A nanobody against a mycobacterial molybdopterin biosynthesis protein

An aspartate on one of the target's helices stood out in a site made largely of alanine, valine, leucine and isoleucine. The target was a molybdopterin biosynthesis protein from Mycobacteriaceae, possibly a single domain of it, and the binder was a 122-residue nanobody. All structures and binding effects here came from calculation rather than experiment.

Target sequence: MVADGNPVGEALHDAVNAGVDVIITSGGTGISPTDTTPEHTVAVLDYVIPGLADAIRRSGLPKVPTSVLSRGVCGVAGRTLIINLPGSPGGVRDGLGVLADVLDHALEQIAGGDHPR

Starting nanobody: QVQLQESGGGLVQAGGSLRLSCAVSGSTFRRLTMDWYRQAPGKQRELVASLTPGGGTNYADSVKGRFTITRDNAKNTVYLQMNSLKPEDTAVYYCHAIREHEEVGGILLGYWGQGTQVTVSS

Co-folded model of the target and the binder:
């Protein structure tokens, strides 16, 4: 049953519709045939932020050279920022560090498009 | 829809105290990790205090011993008690809630408040 529908894609869609500000995923971003989180994420995004995803995967270098194999994406869906992180605890910690540096600016840009103040 | 509403900010003299509150609606409060962040002008937003559903706390080194995060599950409210305030504590303080998705592992859902200004005069 899980193989026929993808609960990640449905969870992302539902959370975007519920008005969640930020969605962070962990895992499912590698090159294994079962790593499908990036594809389900792109399906809900209005647009991607390629530089943020690149910064996250590079944050493991040079200590974790395989971090460049991550297919994680980052992007915006409506008012929601969605961030794919790798599954490893170190990758999560490194990615959150990158996100913390830019989160404030990203949220301001997302809010400034159509929101009167 | 989950909403976070901060209150309790204001102007206070150095050495003084303030208590910030953040009321949460639209979600099961007991399962939230509640955080306070702050952002001073021209600086990046930084984590100040965090409180997990299990009661674990974490504080930035700059506020340890002066700030205390607590929650009241009956009121769906988290607090930040700020004592011995210094001018460098001047910032907009943001409430942040995060929870794990109930059915799909590896998904975290985050919610931000609008912020409340704290100004500490010397």
């Amino acid at each position: 049953m899980v193989a026929d529908g993808n609960p990640v894609g449905e969870a992302l869609h539902d959370a975007v519709n519920a008005g969640v500000d930020v969605i962070i995923t962990s895992g499912g971003t590698g090159i294994s045939p079962t790593d499908t989180t990036p594809e389900h994420t792109v399906a809900v995004l209005d647009y991607v932020i390629p530089g943020l995803a690149d910064a996250i995967r590079r944050s493991g270098l040079p200590k974790v050279p395989t971090s460049v194999l991550s297919r994680g994406v980052c992007g915006v869906a409506g008012r929601t920022l969605i961030i794919n992180l790798p599954g490893s605890p170190g990758g999560v910690r490194d990615g959150l560090g990158v996100l913390a540096d830019v989160l404030d600016h990203a949220l301001e840009q997302i809010a400034g498009g159509d929101h009167p103040r | 829809q989950v909403q976070l509403q901060e209150s309790g900010g204001g102007l206070v003299q150095a050495g003084g105290s303030l208590r910030l509150s953040c009321a949460v609606s639209g979600s099961t409060f007991r399962r939230l990790t509640m955080d306070w962040y702050r952002q001073a002008p021209g600086k990046q937003r930084e984590l100040v205090a965090s409180l997990t559903p299990g009661g674990g706390t974490n504080y930035a080194d700059s506020v340890k011993g002066r700030f205390t995060i607590t929650r009241d599950n009956a009121k769906n409210t988290v607090y930040l008690q700020m004592n011995s305030l210094k001018p460098e504590d001047t910032a907009v303080y943001y409430c942040h809630a995060i929870r794990e998705h109930e059915e799909v592992g590896g998904i975290l859902l985050g919610y931000w408040g609008q912020g409340t200004q704290v100004t500490v005069s010397s």

Numbering runs sequentially along each chain, not by an antibody scheme. That aspartate, Asp104, formed a salt bridge with the nanobody's framework Arg45 and a hydrogen bond with its Gln39. Meanwhile, CDR3 lay along the target strand from Asp21 to Ser26, pairing backbone to backbone. Each mutant was made from the best design so far, the parent, and compared with it.

Basically, changing CDR3 leucine 109 to glycine pushed predicted binding sharply downward. The leucine had rested against the target's Val20 and Ile23, and the mutant could not be placed reliably. Glycine removes that hydrophobic contact and loosens the backbone, and either effect could have contributed.

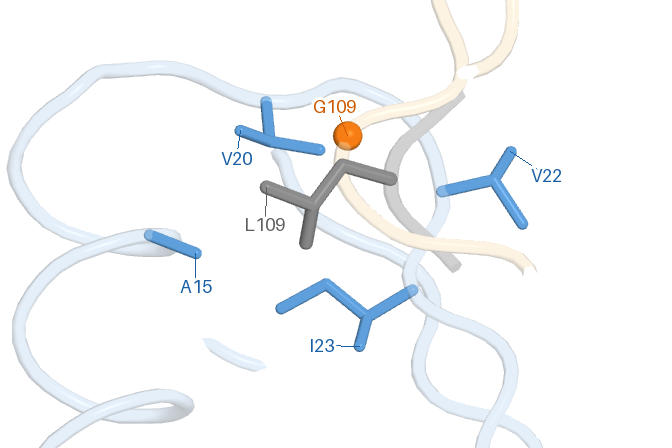
Leucine 109 to glycine, laid onto the parent's pose near target Ala15, Val20, Val22 and Ile23, with the old side chain gray, the new one orange and target residues blue. Here and below, any dashes link polar atoms that lie close in one sampled model; the text goes by what most predictions agree on, which may be fewer bonds.

The predicted consequence of glycine 106 to leucine, also in CDR3, was greatly weakened binding. The glycine had been hydrogen-bonded to the backbone of target Ser26, whereas the mutant found no convincing binding mode. Leucine may have been awkward to accommodate at this end of the strand.

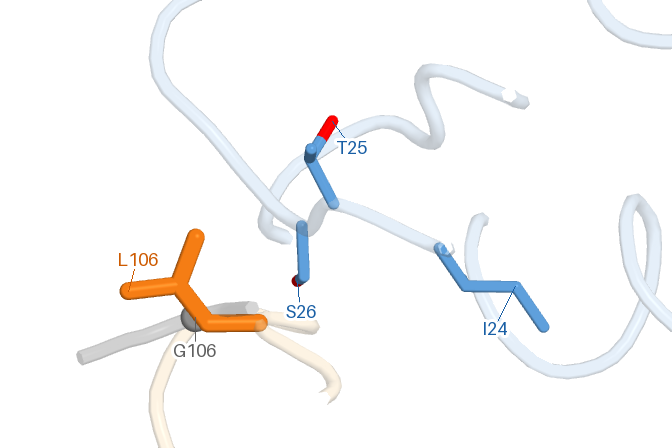
Glycine 106 to leucine, laid onto the parent's pose beside target Ile24, Thr25 and Ser26.

According to the prediction, a mutant combining leucine 109 to lysine with glycine 110 to alanine bound far worse than the parent. Gly110 had paired with the backbone of target Asp21 and Val22, but now no dependable pose emerged. A charge where leucine had met the target's Val20 and Ile23 was a plausible cause, although the two mutations could not be separated.

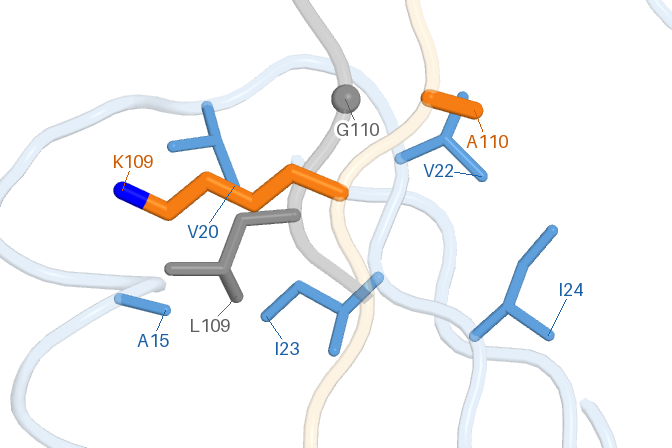
Leucine 109 to lysine and glycine 110 to alanine, with target Ala15, Val20, Val22, Ile23 and Ile24.

Computed affinity following tyrosine 111 to phenylalanine turned out lower. This tyrosine, at the end of CDR3, had leaned on target Val20, and the mutant's placement was uncertain. Only a hydroxyl was removed, and the contacts did not explain the loss.

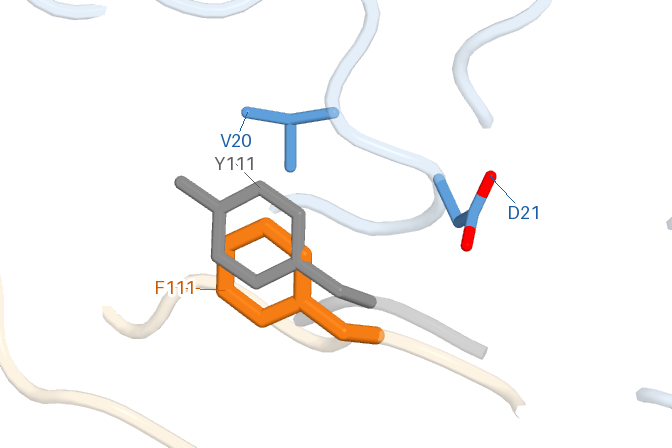
Tyrosine 111 to phenylalanine beside target Val20 and Asp21.

Changing CDR3 leucine 108 to valine pushed predicted binding essentially nowhere. Both residues made the same backbone hydrogen bond with target Ile24, so the leucine side chain had probably been contributing little. The parent was kept.

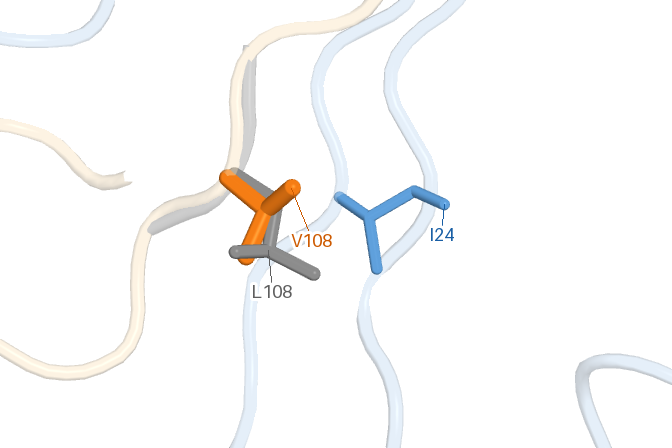
Leucine 108 to valine next to target Ile24.

The consequence of tyrosine 111 to glycine was much weaker modelled binding. No side chain remained to cover target Val20, and no trustworthy pose was found. The drop exceeded that with phenylalanine, suggesting that some nonpolar bulk was useful here.

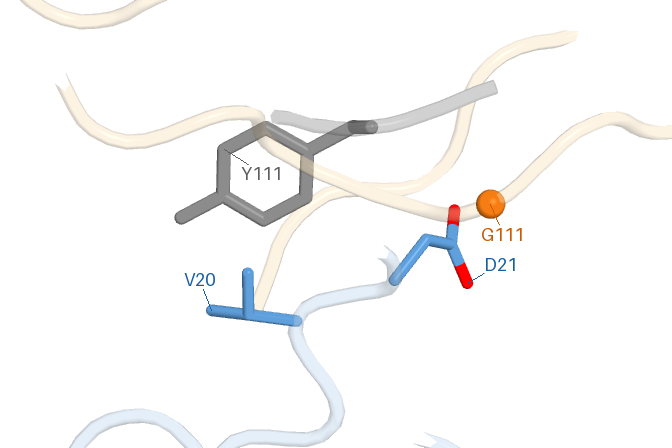
Tyrosine 111 to glycine, laid onto the parent's pose near target Val20 and Asp21.

By the prediction, the leucine 108 to phenylalanine mutant bound better than the parent. It kept the backbone bond to target Ile24 and also packed against that residue, which neither leucine nor valine had done. The broad ring apparently reached hydrophobic surface that the smaller side chains missed. This mutant became the parent.

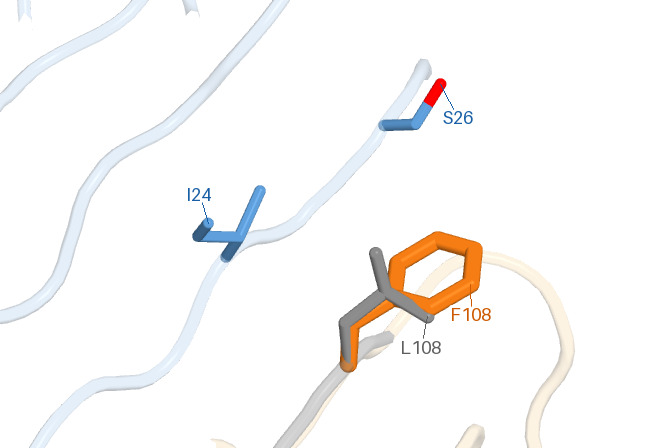
Leucine 108 to phenylalanine with target Ile24 and Ser26.

Predicted affinity after leucine 109 to tyrosine came out lower. The tyrosine retained the contacts with target Val20 and Ile23, reached Ala15 and hydrogen-bonded to the backbone of Ala11. However, the nanobody's Val104 lost its contact with that same Ala11. The larger side chain may have gained its hold on the helix at another residue's expense.

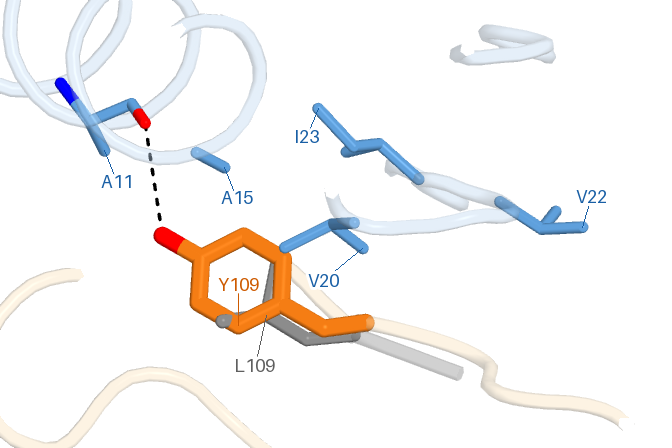
Leucine 109 to tyrosine among target Ala11, Ala15, Val20, Val22 and Ile23.

Together, glycine 106 to glutamine and glycine 110 to phenylalanine pushed computed binding downward. Both positions kept their backbone bonds. The glutamine added packing on target Ser26, and the phenylalanine on target Val22, Ile24 and Leu96, but the nanobody's Gln39 lost its hydrogen bond to target Asp104. Extra contact did not ensure a better prediction, and neither mutation could be singled out.

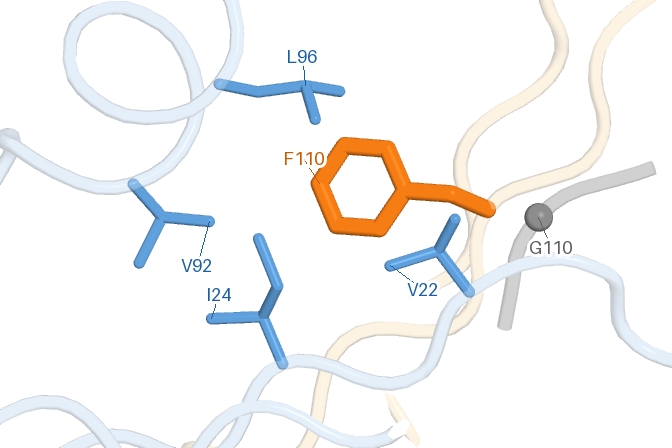
Glycine 110 to phenylalanine with target Val22, Ile24, Val92 and Leu96.

The predicted consequence of glycine 110 to methionine with tyrosine 111 to leucine was strengthened binding. Methionine preserved the backbone pairing and lay across target Val22 and Ile24, while leucine took over the contact with Val20. The nanobody's Val2 gained a backbone bond to target Ala18, and its Leu109 reached Ala15. In exchange, its Gln39, Gln44 and Val104 lost contacts with target Asp104, Asp101 and Val8, respectively. Flexible aliphatic side chains may have suited this surface, but the credit belonged to the pair, and both were carried forward.

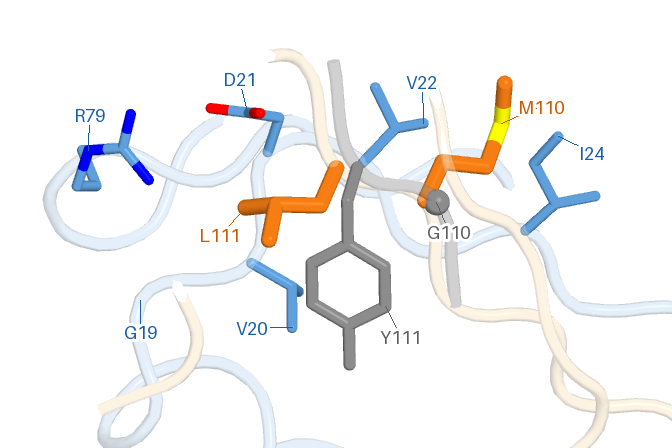
Glycine 110 to methionine and tyrosine 111 to leucine, with target Gly19, Val20, Asp21, Val22, Ile24 and Arg79.

According to the prediction, the methionine 110 to glutamate mutant bound better than its parent. Glutamate kept the backbone bonds and the packing on target Val22, presumably through its methylenes, but gave up Ile24. Elsewhere, the nanobody's Gln44 hydrogen-bonded to target Asp101, its Val104 regained Val8, and its Trp112 packed against target Leu107. The carboxylate had no evident partner, so the benefit may have come from a better seating of the whole interface. This became the new parent.

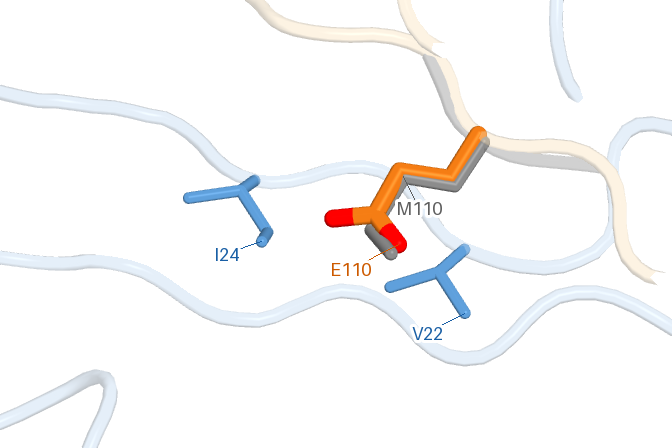
Methionine 110 to glutamate beside target Val22 and Ile24.

Modelled affinity following phenylalanine 108 to isoleucine turned out far lower. The backbone bond to target Ile24 survived, and in this parent the ring had no longer been packing on that residue, so the contacts left the drop unexplained. Branching near the backbone was not an obvious answer either, since valine had earlier matched leucine.

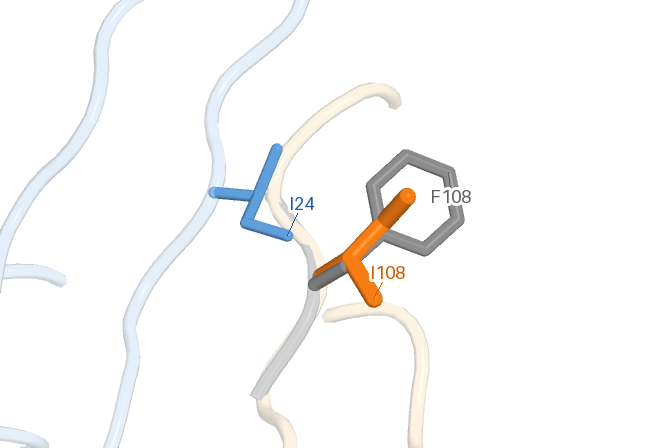
Phenylalanine 108 to isoleucine next to target Ile24.

Basically, glutamate 110 to threonine drove predicted binding steeply downward. Threonine kept the strand pairing, but traded packing on target Val22 for a hydrogen bond to its backbone. The pose shifted, and the nanobody's Gln44 lost target Asp101, although its Phe108 again touched Ile24. A short, branched polar side chain seemed a poor substitute for a long, flexible one.

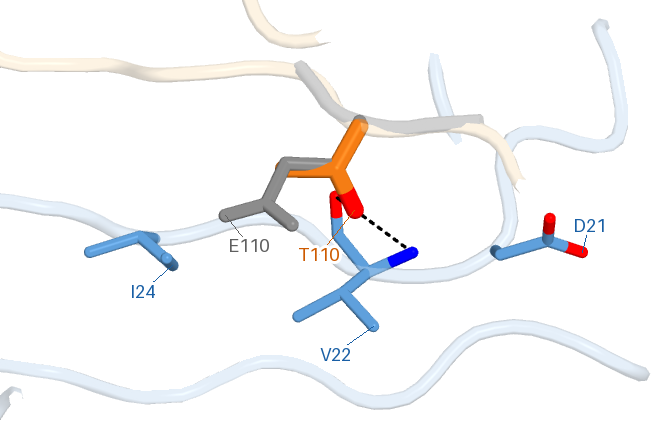
Glutamate 110 to threonine with target Asp21, Val22 and Ile24.

The computed consequence of leucine 109 to isoleucine was weakened binding. In this parent, leucine touched target Ala15 and Ile23, whereas isoleucine touched Ala15 and Val20. Moving the branch point probably drew the side chain away from Ile23, a sign that shape mattered as well as hydrophobicity.

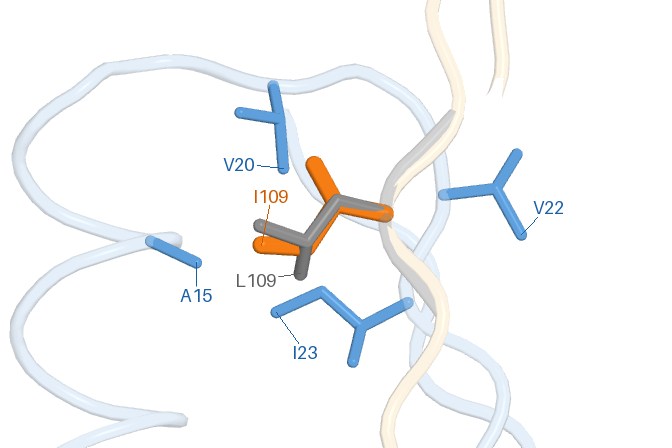
Leucine 109 to isoleucine among target Ala15, Val20, Val22 and Ile23.

The mutant carrying CDR3 histidine 101 to leucine and glycine 106 to glutamate was predicted to bind far worse than the parent. The histidine had rested on target Ala11 and the glycine had paired with Ser26, but the mutant had no reliable placement. Either mutation, or both, could have been responsible.

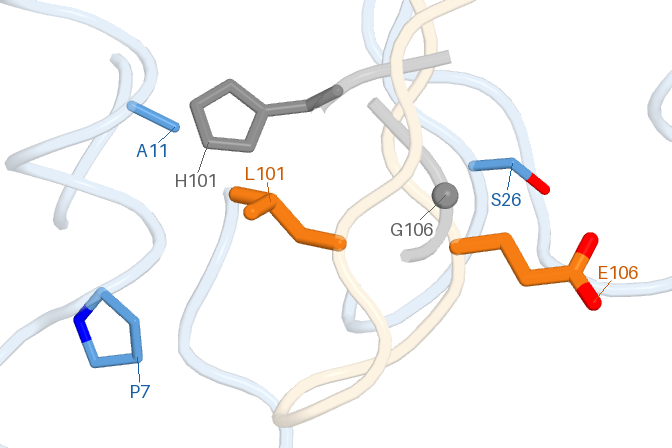
Histidine 101 to leucine and glycine 106 to glutamate, with target Pro7, Ala11 and Ser26.

Predicted affinity following glycine 106 to lysine with leucine 109 to tyrosine was much lower. The parent's contacts at these positions, with target Ser26, Ala15 and Ile23, gave way to an uncertain pose. Tyrosine alone had already been unfavorable in an earlier parent, and lysine may have compounded it.

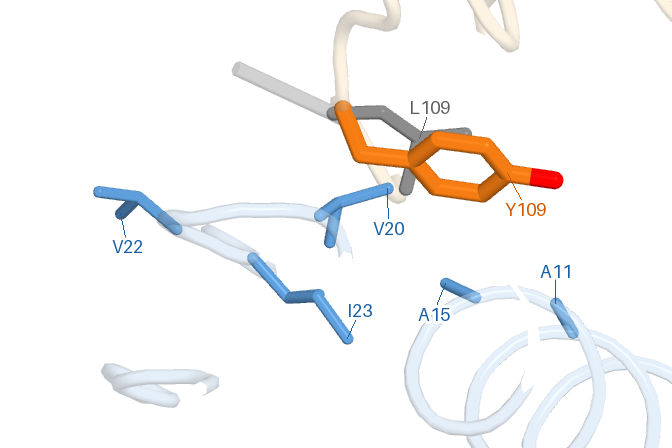
Leucine 109 to tyrosine near target Ala11, Ala15, Val20, Val22 and Ile23.

The best design overall carried leucine 108 to phenylalanine, glycine 110 to glutamate and tyrosine 111 to leucine. It was predicted to bind far better than the starting nanobody, with a confidently modelled interface.

Final nanobody: QVQLQESGGGLVQAGGSLRLSCAVSGSTFRRLTMDWYRQAPGKQRELVASLTPGGGTNYADSVKGRFTITRDNAKNTVYLQMNSLKPEDTAVYYCHAIREHEEVGGIFLELWGQGTQVTVSS

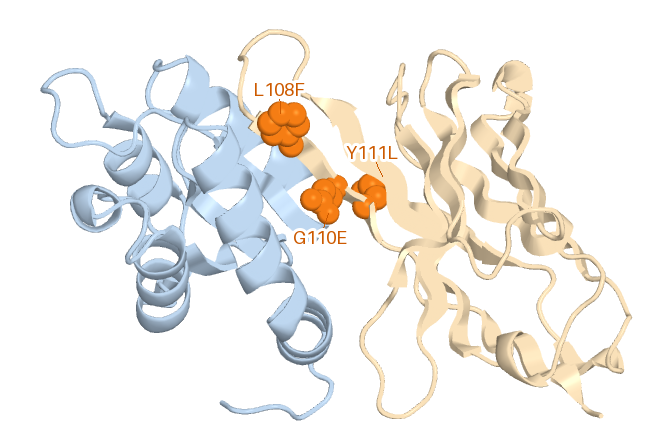
The whole final complex, with the target pale blue, the nanobody pale orange and side chains differing from the start as orange spheres.

For this target, the predictions favored a CDR3 that paired with the strand from Asp21 to Ser26 through binder positions 106, 108 and 110. They preferred phenylalanine at 108, leucine at 109 against target Ala15 and Ile23, and a long, flexible side chain at 110 over Val22, with glutamate the best tried. Position 111 needed bulk against target Val20, which leucine supplied. Around this core, the binder's His101 and Val104 covered the helix bearing target Ala11, while its framework Gln39, Gln44 and Arg45 engaged target Asp101 and Asp104.

The predictions argued against glycine at binder positions 109 or 111, isoleucine at 108 or 109, tyrosine at 109 and threonine at 110. They also favored keeping the binder's Gly106, since every mutant that replaced it fared worse, although only leucine was tried alone.